Scientist: The target is an RWP-RK domain-containing protein from Artemisia annua, possibly just one domain of it. What is the site like?

Colleague: Mostly helical, with hydrophobic side chains flanked by charged ones. All structures and outcomes here are model predictions, untested by experiment.

Scientist: The target sequence is: MEYSKRTIKQYFHMPIKQAAKELNVGIATLTCNCRNVGIHRWPYRKLKSIQTLIDYLQVENGGAQPEKNKREILKELKEEKRQMEENPNIQLAITTRQFSQCHFKAMYEK

The starting nanobody, our first reference, is: QVQLQESGGGLVQAGGSLRLSCAASGSIGDDDIVGWYRQAPGKQREFVAISADDIIAYAGSVKGRFTISRDNAKNTVYLQMNSLEPEDTAVYYCNVVMNGKNYWGQGTQVTVSA

Structure prediction before any mutation:
Amino acid sequence: MEYSKRTIKQYFHMPIKQAAKELNVGIATLTCNCRNVGIHRWPYRKLKSIQTLIDYLQVENGGAQPEKNKREILKELKEEKRQMEENPNIQLAITTRQFSQCHFKAMYEK
Amino acid sequence: QVQLQESGGGLVQAGGSLRLSCAASGSIGDDDIVGWYRQAPGKQREFVAISADDIIAYAGSVKGRFTISRDNAKNTVYLQMNSLEPEDTAVYYCNVVMNGKNYWGQGTQVTVSA
Repeated sequence: MEYSKRTIKQYFHMPIKQAAKELNVGIATLTCNCRNVGIHRWPYRKLKSIQTLIDYLQVENGGAQPEKNKREILKELKEEKRQMEENPNIQLAITTRQFSQCHFKAMYEK
Repeated sequence: QVQLQESGGGLVQAGGSLRLSCAASGSIGDDDIVGWYRQAPGKQREFVAISADDIIAYAGSVKGRFTISRDNAKNTVYLQMNSLEPEDTAVYYCNVVMNGKNYWGQGTQVTVSA
């Protein structure tokens, strides 16, 4: 049995093993189905980590007005979550930058 | 009860670099939240960077200049700060969230001179 990408996306909020059980297929069958529809990474762990950060930052807003930096990053995290749900193969824009990617003001003065 | 101790702060000229360290007395797991916040005189504490697992987010004002990292084998969180500006002058606080509990360090002063 082969499911559409749209159907499979509904299960991204759970581990792939649980998704396979709910879809009534073996894990290997679901993995092959994912590859065939262009899903190369099961995104559950990354979506969970993004949601964990969102939940943490929202709890820290106990007052009426969150700081500007928190509001901006909450918007970015929610958008990255949406993009990951739509295309789980993407590299998140908020992932770790390489140390060599940092900009040094002294190296570039003008 | 986890204790956090920041180090690596100091006085640096604009354009310079500093690396902050935050030593934890307990084990930090890969999925625990680690972060850095800062507070300038007369201002509210503000977000700088956070990480859980391999997901990292930065405040817009430090993106591209600062890098959060961690060495869980050493129970240490780092903040590499490059291209420092006078506006980065603040007390920097380490934050770790584990087992639903929020832990803060005492802070380390960073001063960037023009």

Numbering is sequential along each chain, not by an antibody scheme. Swaps are always in the binder.

Take I33T/A59T. In CDR1, Ile33 packs against target Thr52, Leu53 and Tyr56; in CDR2, Ala59 meets target Asn69. Is predicted binding up, down or flat?

Colleague: Far down, with no reliable pose. Polar threonine may suit that hydrophobic patch poorly, but either swap could be responsible.

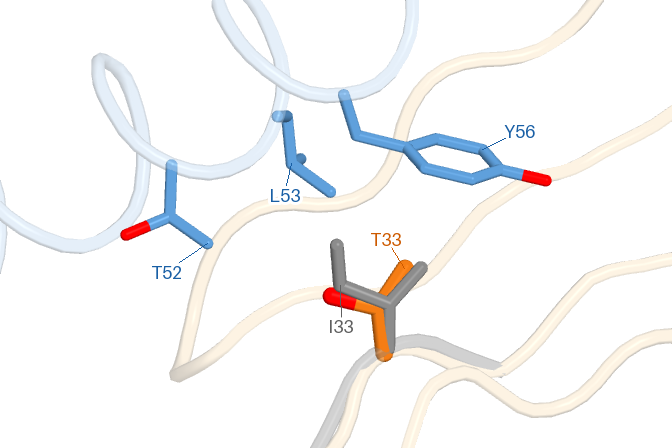
I33T on the reference pose near target Thr52, Leu53 and Tyr56, with the old side chain gray, the new orange and target residues blue. Throughout, dashed lines are the polar contacts of just the one model drawn; the text follows the consensus of the predictions, so the two can differ.

Scientist: CDR2's Ile55 rests on target Ser49, Ile50 and Leu53. Would I regret ordering I55V?

Colleague: No, predicted binding improves, making this the reference. Valine keeps those partners and adds target Lys46 as the pose shifts. Its smaller size may allow better seating.

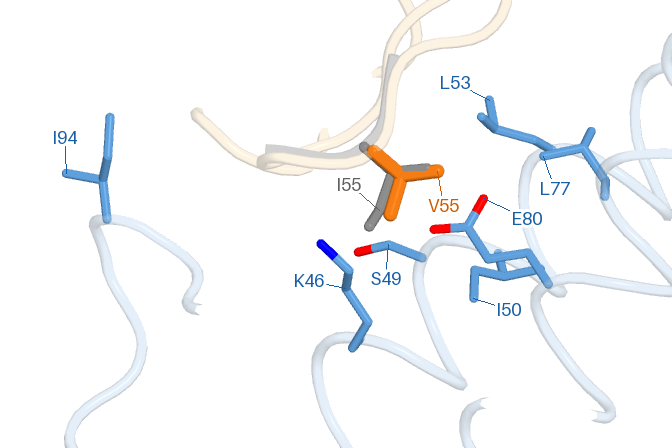
I55V near target Lys46, Ser49, Ile50 and Leu53.

Scientist: I33M/D54E changes Ile33 on its patch and CDR2's Asp54, salt-bridged to target Lys46. What is the net effect?

Colleague: A large predicted loss, with no dependable pose. Flexible methionine may fit less well than branched isoleucine, though the swaps aren't separated.

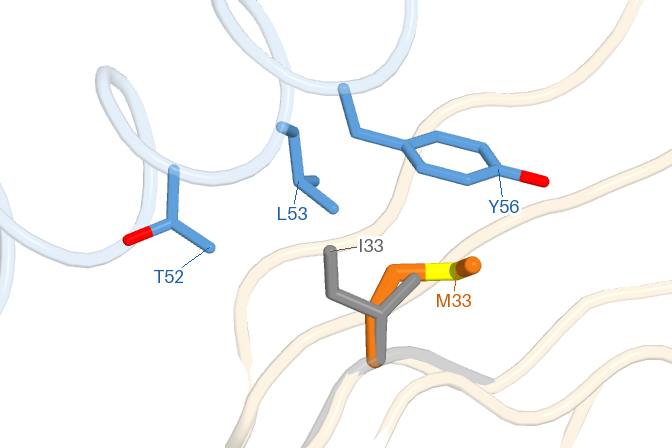
I33M on the reference pose near target Thr52, Leu53 and Tyr56.

Scientist: In CDR2, Asp53 pairs with target Arg45, and Tyr58 grazes target Ile73 and Glu76. Up, down or flat for D53E/Y58F?

Colleague: Down, in the model. Glu53 keeps the bridge and Phe58 brushes Ile73, but the pose shifts and binder Ala57 leaves Ile73. The longer acid may displace the loop.

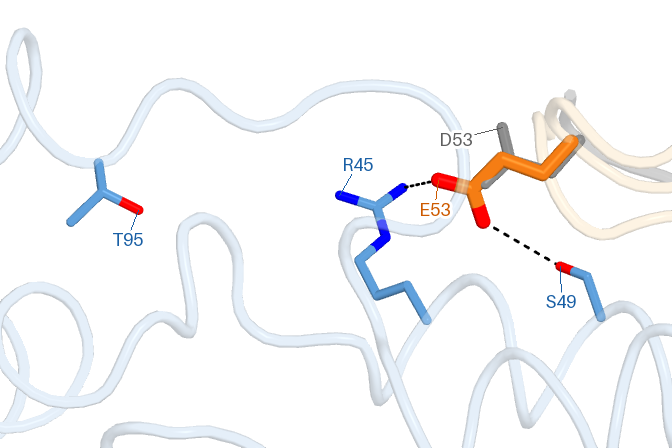
D53E near target Arg45 and Ser49.

Scientist: Would I regret A59S/V97A? Ala59 touches target Asn69, and CDR3's Val97 lies against target Tyr56.

Colleague: Probably; predicted binding worsens. Ala97 still meets Tyr56, but Ser59 only skims Asn69, and binder Phe47 loses its backbone hydrogen bond there. Disturbing that framework contact may be costly.

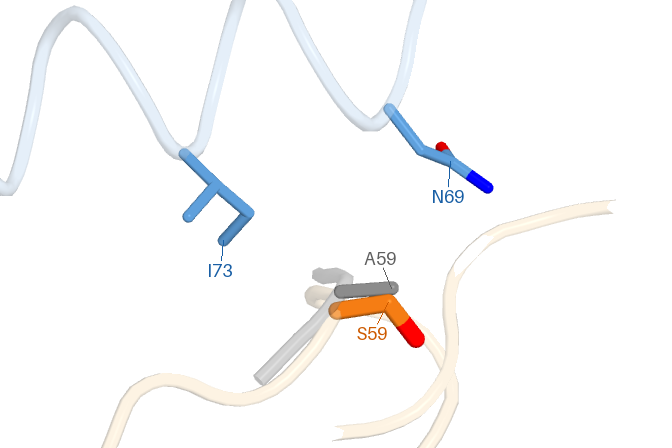
A59S near target Asn69 and Ile73.

Scientist: Asp54 bridges to target Lys46, and CDR3's Asn102 hardly reaches target Tyr56. What is the net effect of D54E/N102D?

Colleague: A predicted gain, and both swaps enter the reference. Glu54 has no stable partner, but Asp102 packs against and hydrogen-bonds to Tyr56, which binder Tyr37 releases. Binder Asp31 also pairs with target Lys48. The carboxylate may be a good acceptor for Tyr56, though neither swap is isolated.

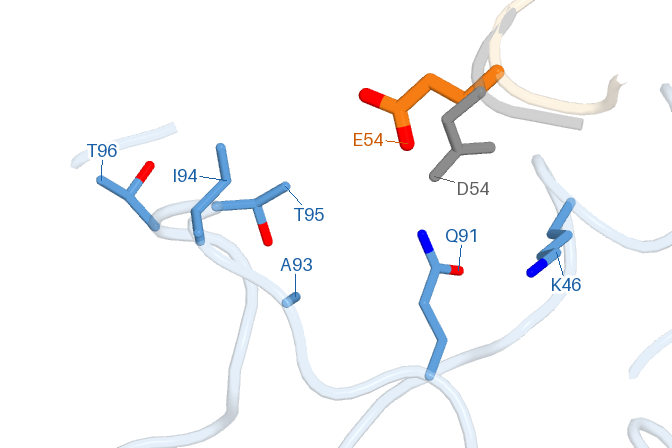
D54E near target Lys46, Gln91 and Ala93.

Scientist: V55I/D102T alters Val55, against target Lys46, Ser49, Ile50 and Leu53, and Asp102, bonded to target Tyr56. Which way does it go?

Colleague: Sharply down, by prediction. The pose shifts, Ile55 loses Lys46, and Thr102 scarcely touches Tyr56. Extra bulk at 55 and the missing hydrogen bond may both matter.

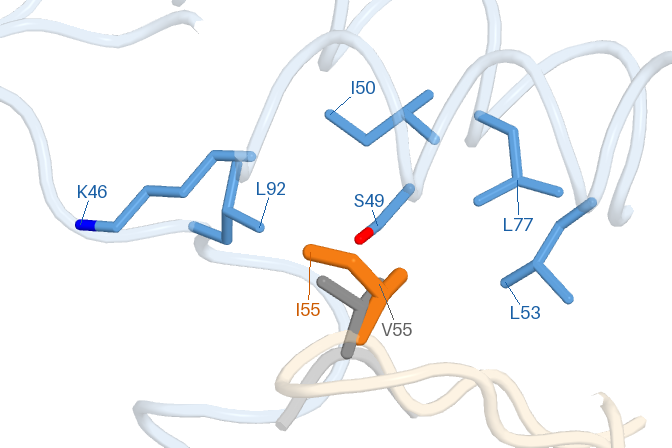
V55I near target Lys46, Ser49, Ile50 and Leu53, with the old binder laid onto the new pose.

Scientist: Would I regret I33L alone? Ile33 still sits on target Thr52, Leu53 and Tyr56.

Colleague: Probably; predicted binding is far worse, with no trustworthy pose. Leucine is just as large and hydrophobic, so isoleucine's particular shape seems to matter. That fits the threonine and methionine variants too.

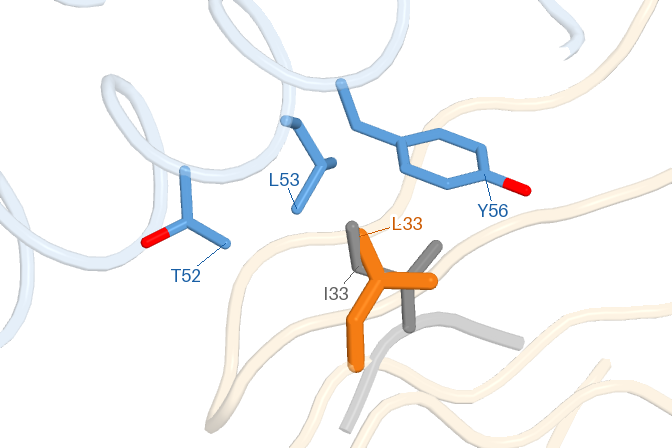
I33L on the reference pose near target Thr52, Leu53 and Tyr56.

Scientist: Tyr58 only brushes target Ile73. What is the net effect of Y58G?

Colleague: Essentially none predicted, so the reference keeps tyrosine. Glycine grazes target Ile73 and Glu76, and binder Asn95 loses its hydrogen bond to target Tyr56. The ring apparently contributes little.

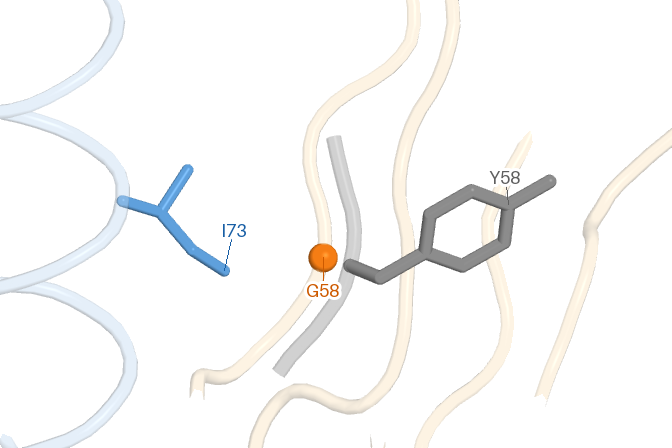
Y58G near target Ile73.

Scientist: CDR2's Ile50 covers target Leu53, Tyr56 and Leu57, and Val97 also meets Tyr56. Up, down or flat for I50Q/V97I?

Colleague: Far down; the model finds no convincing pose. Burying a polar amide among hydrophobic residues is plausibly costly, though Ile97 could also crowd Tyr56.

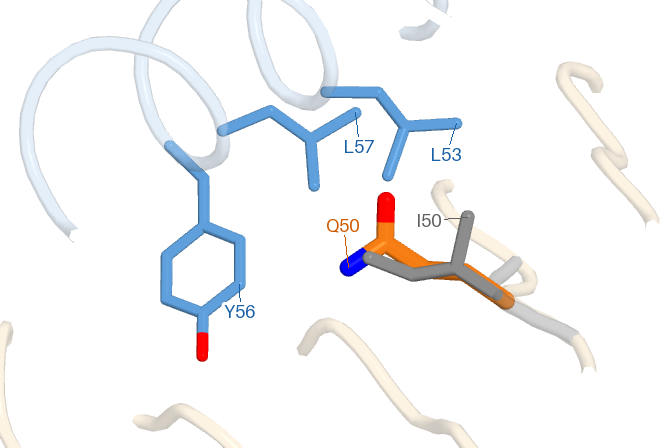
I50Q on the reference pose near target Leu53, Tyr56 and Leu57.

Scientist: Glu54 lacks a steady partner, while Ala59 touches target Asn69. Is E54H/A59N an order I'd regret?

Colleague: Probably; expected binding falls. His54 skims target Leu92 and Ala93. Asn59 keeps Asn69, but binder Phe47 stops packing there, and binder Ile50 leaves target Leu57. The larger residue at 59 may nudge its neighbors away.

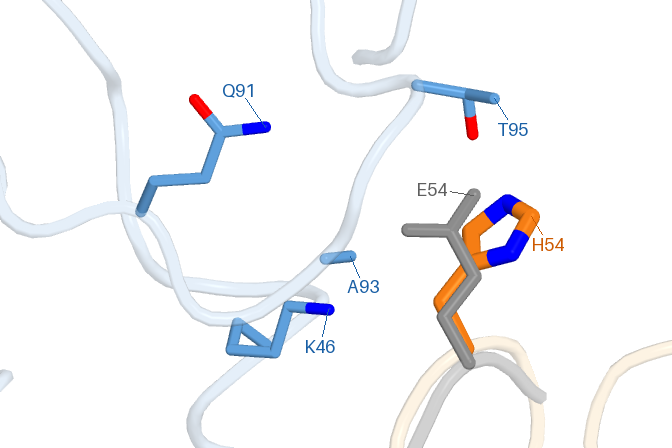
E54H near target Lys46, Gln91 and Ala93.

Scientist: In CDR2, Ala52 touches target Leu53, and Ala57 touches target Ile73. What does A52L/A57K do overall?

Colleague: It gives a predicted gain and becomes the reference. Leu52 spans target Ser49, Thr52 and Leu53. Lys57 lies along target Ile73 and Leu77 and pairs with Glu80. Binder Glu54 now bridges to target Arg41 and Lys46, although binder Asp31 releases Lys48. Both larger side chains probably fill unused space, but their shares are unknown.

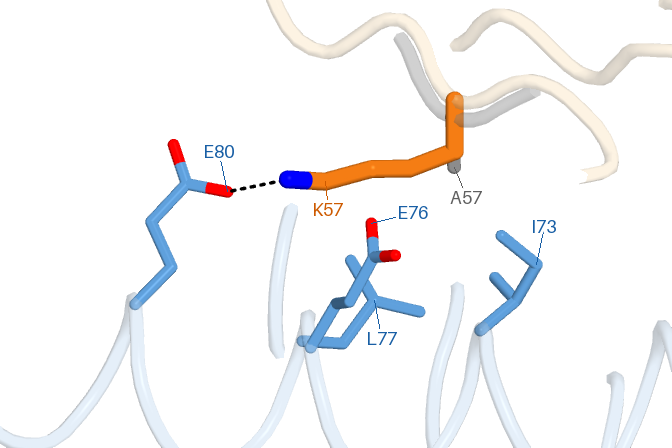
A57K near target Ile73, Glu76, Leu77 and Glu80.

Scientist: E54W/K57M replaces Glu54, paired with target Arg41 and Lys46, and Lys57, paired with target Glu80. Up, down or flat?

Colleague: Down, as modelled. Trp54 rests against target Arg45 and Lys46, and Met57 against Ile73, Glu76 and Leu77. That packing apparently cannot replace the lost salt bridges.

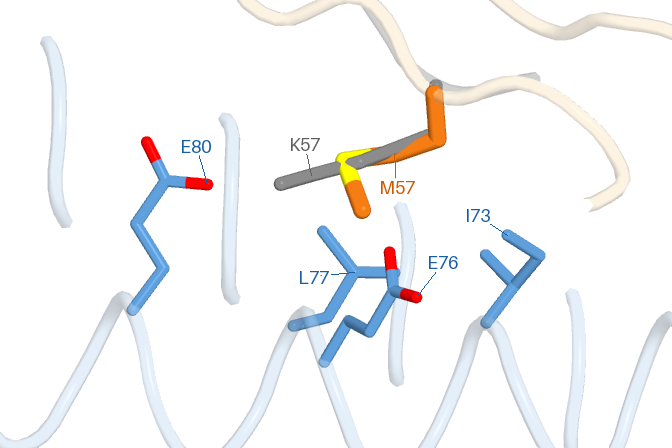
K57M near target Ile73, Glu76, Leu77 and Glu80.

Scientist: Would I regret D53Y/A59N? Asp53 bridges to target Arg45, and Ala59 sits against target Asn69.

Colleague: Probably; computed binding worsens. Tyr53 touches Arg45 without pairing charges. Asn59 hydrogen-bonds to Asn69, but binder Phe47 loses its backbone bonds to target Glu67 and Asn69, which looks like a poor trade.

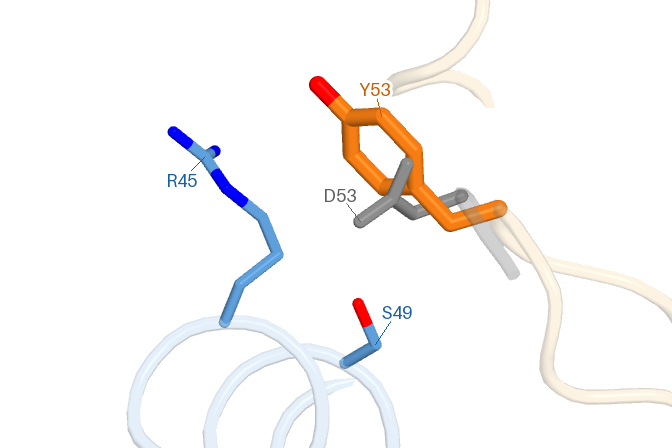
D53Y near target Arg45 and Ser49.

Scientist: CDR1's Asp30 grazes target Arg45. Asp102 bonds to target Tyr56, near the like-charged target Glu60. What is the net effect of D30E/D102F?

Colleague: A predicted loss. Glu30 finds no lasting partner, Phe102 meets Tyr56 without a hydrogen bond, and binder Glu54 loses its bridge to target Lys46. Removing the repulsion seems insufficient compensation.

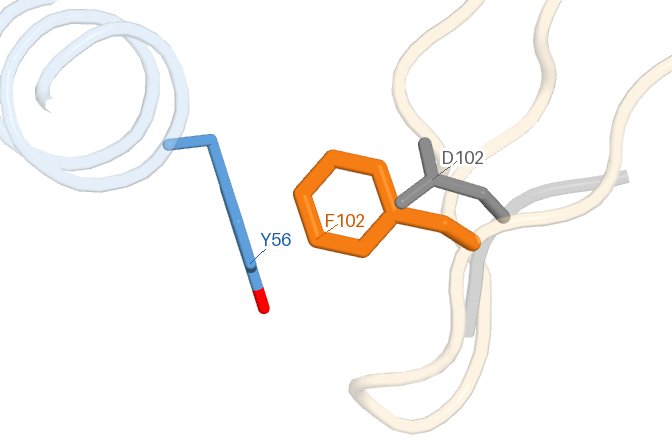
D102F near target Tyr56.

Scientist: Leu52 spans target Ser49, Thr52 and Leu53, and Asp102 holds target Tyr56. Up, down or flat for L52V/D102N?

Colleague: Down, the model says. Val52 loses Thr52, and binder Glu54 loses target Arg41, although binder Lys57 gains a bridge to target Glu76. Asn102 keeps the hydrogen bond, so reduced reach at 52 or the missing charge at 102 may be responsible.

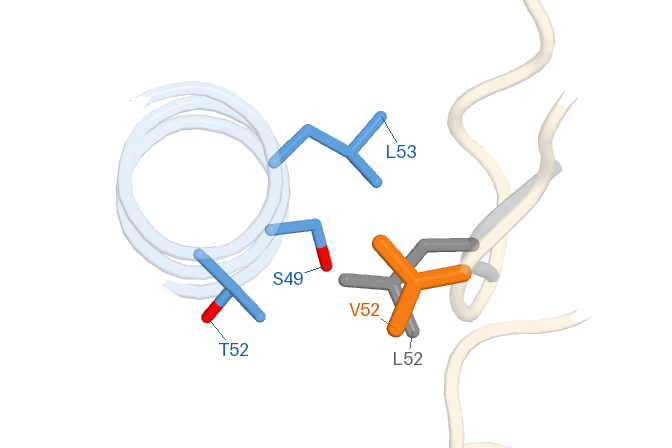
L52V near target Ser49, Thr52 and Leu53.

Scientist: Which design is best overall?

Colleague: The one carrying A52L/D54E/I55V/A57K/N102D. It has a confidently modelled interface and is predicted to bind far better than the start: QVQLQESGGGLVQAGGSLRLSCAASGSIGDDDIVGWYRQAPGKQREFVAISLDEVIKYAGSVKGRFTISRDNAKNTVYLQMNSLEPEDTAVYYCNVVMNGKDYWGQGTQVTVSA

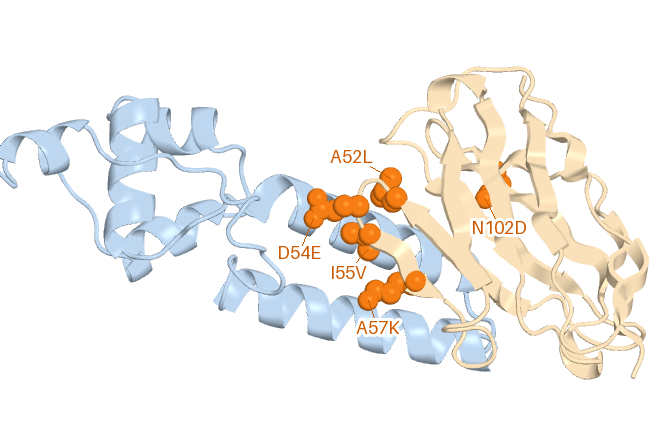
The whole final complex, with the target pale blue, the binder pale orange and side chains differing from the start as orange spheres.

Scientist: So what does this target want from a binder?

Colleague: The predictions favor well-fitted hydrophobic side chains around target Leu53 and Tyr56: binder Ile33, Ile50, Leu52, Val55 and Val97. Around them, they favor acids at binder 53 and 54 facing target Arg45, Arg41 and Lys46, lysine at 57 reaching target Glu80, and aspartate at 102 bonding to Tyr56. A small alanine at 59 appears to preserve binder Phe47's backbone bonds to target Glu67 and Asn69.

They argue against replacing Ile33, even conservatively, putting a polar group at 50, or trading salt bridges for bulk. Only positions 33, 55 and 58 are varied alone, so the other preferences are inferences from paired swaps.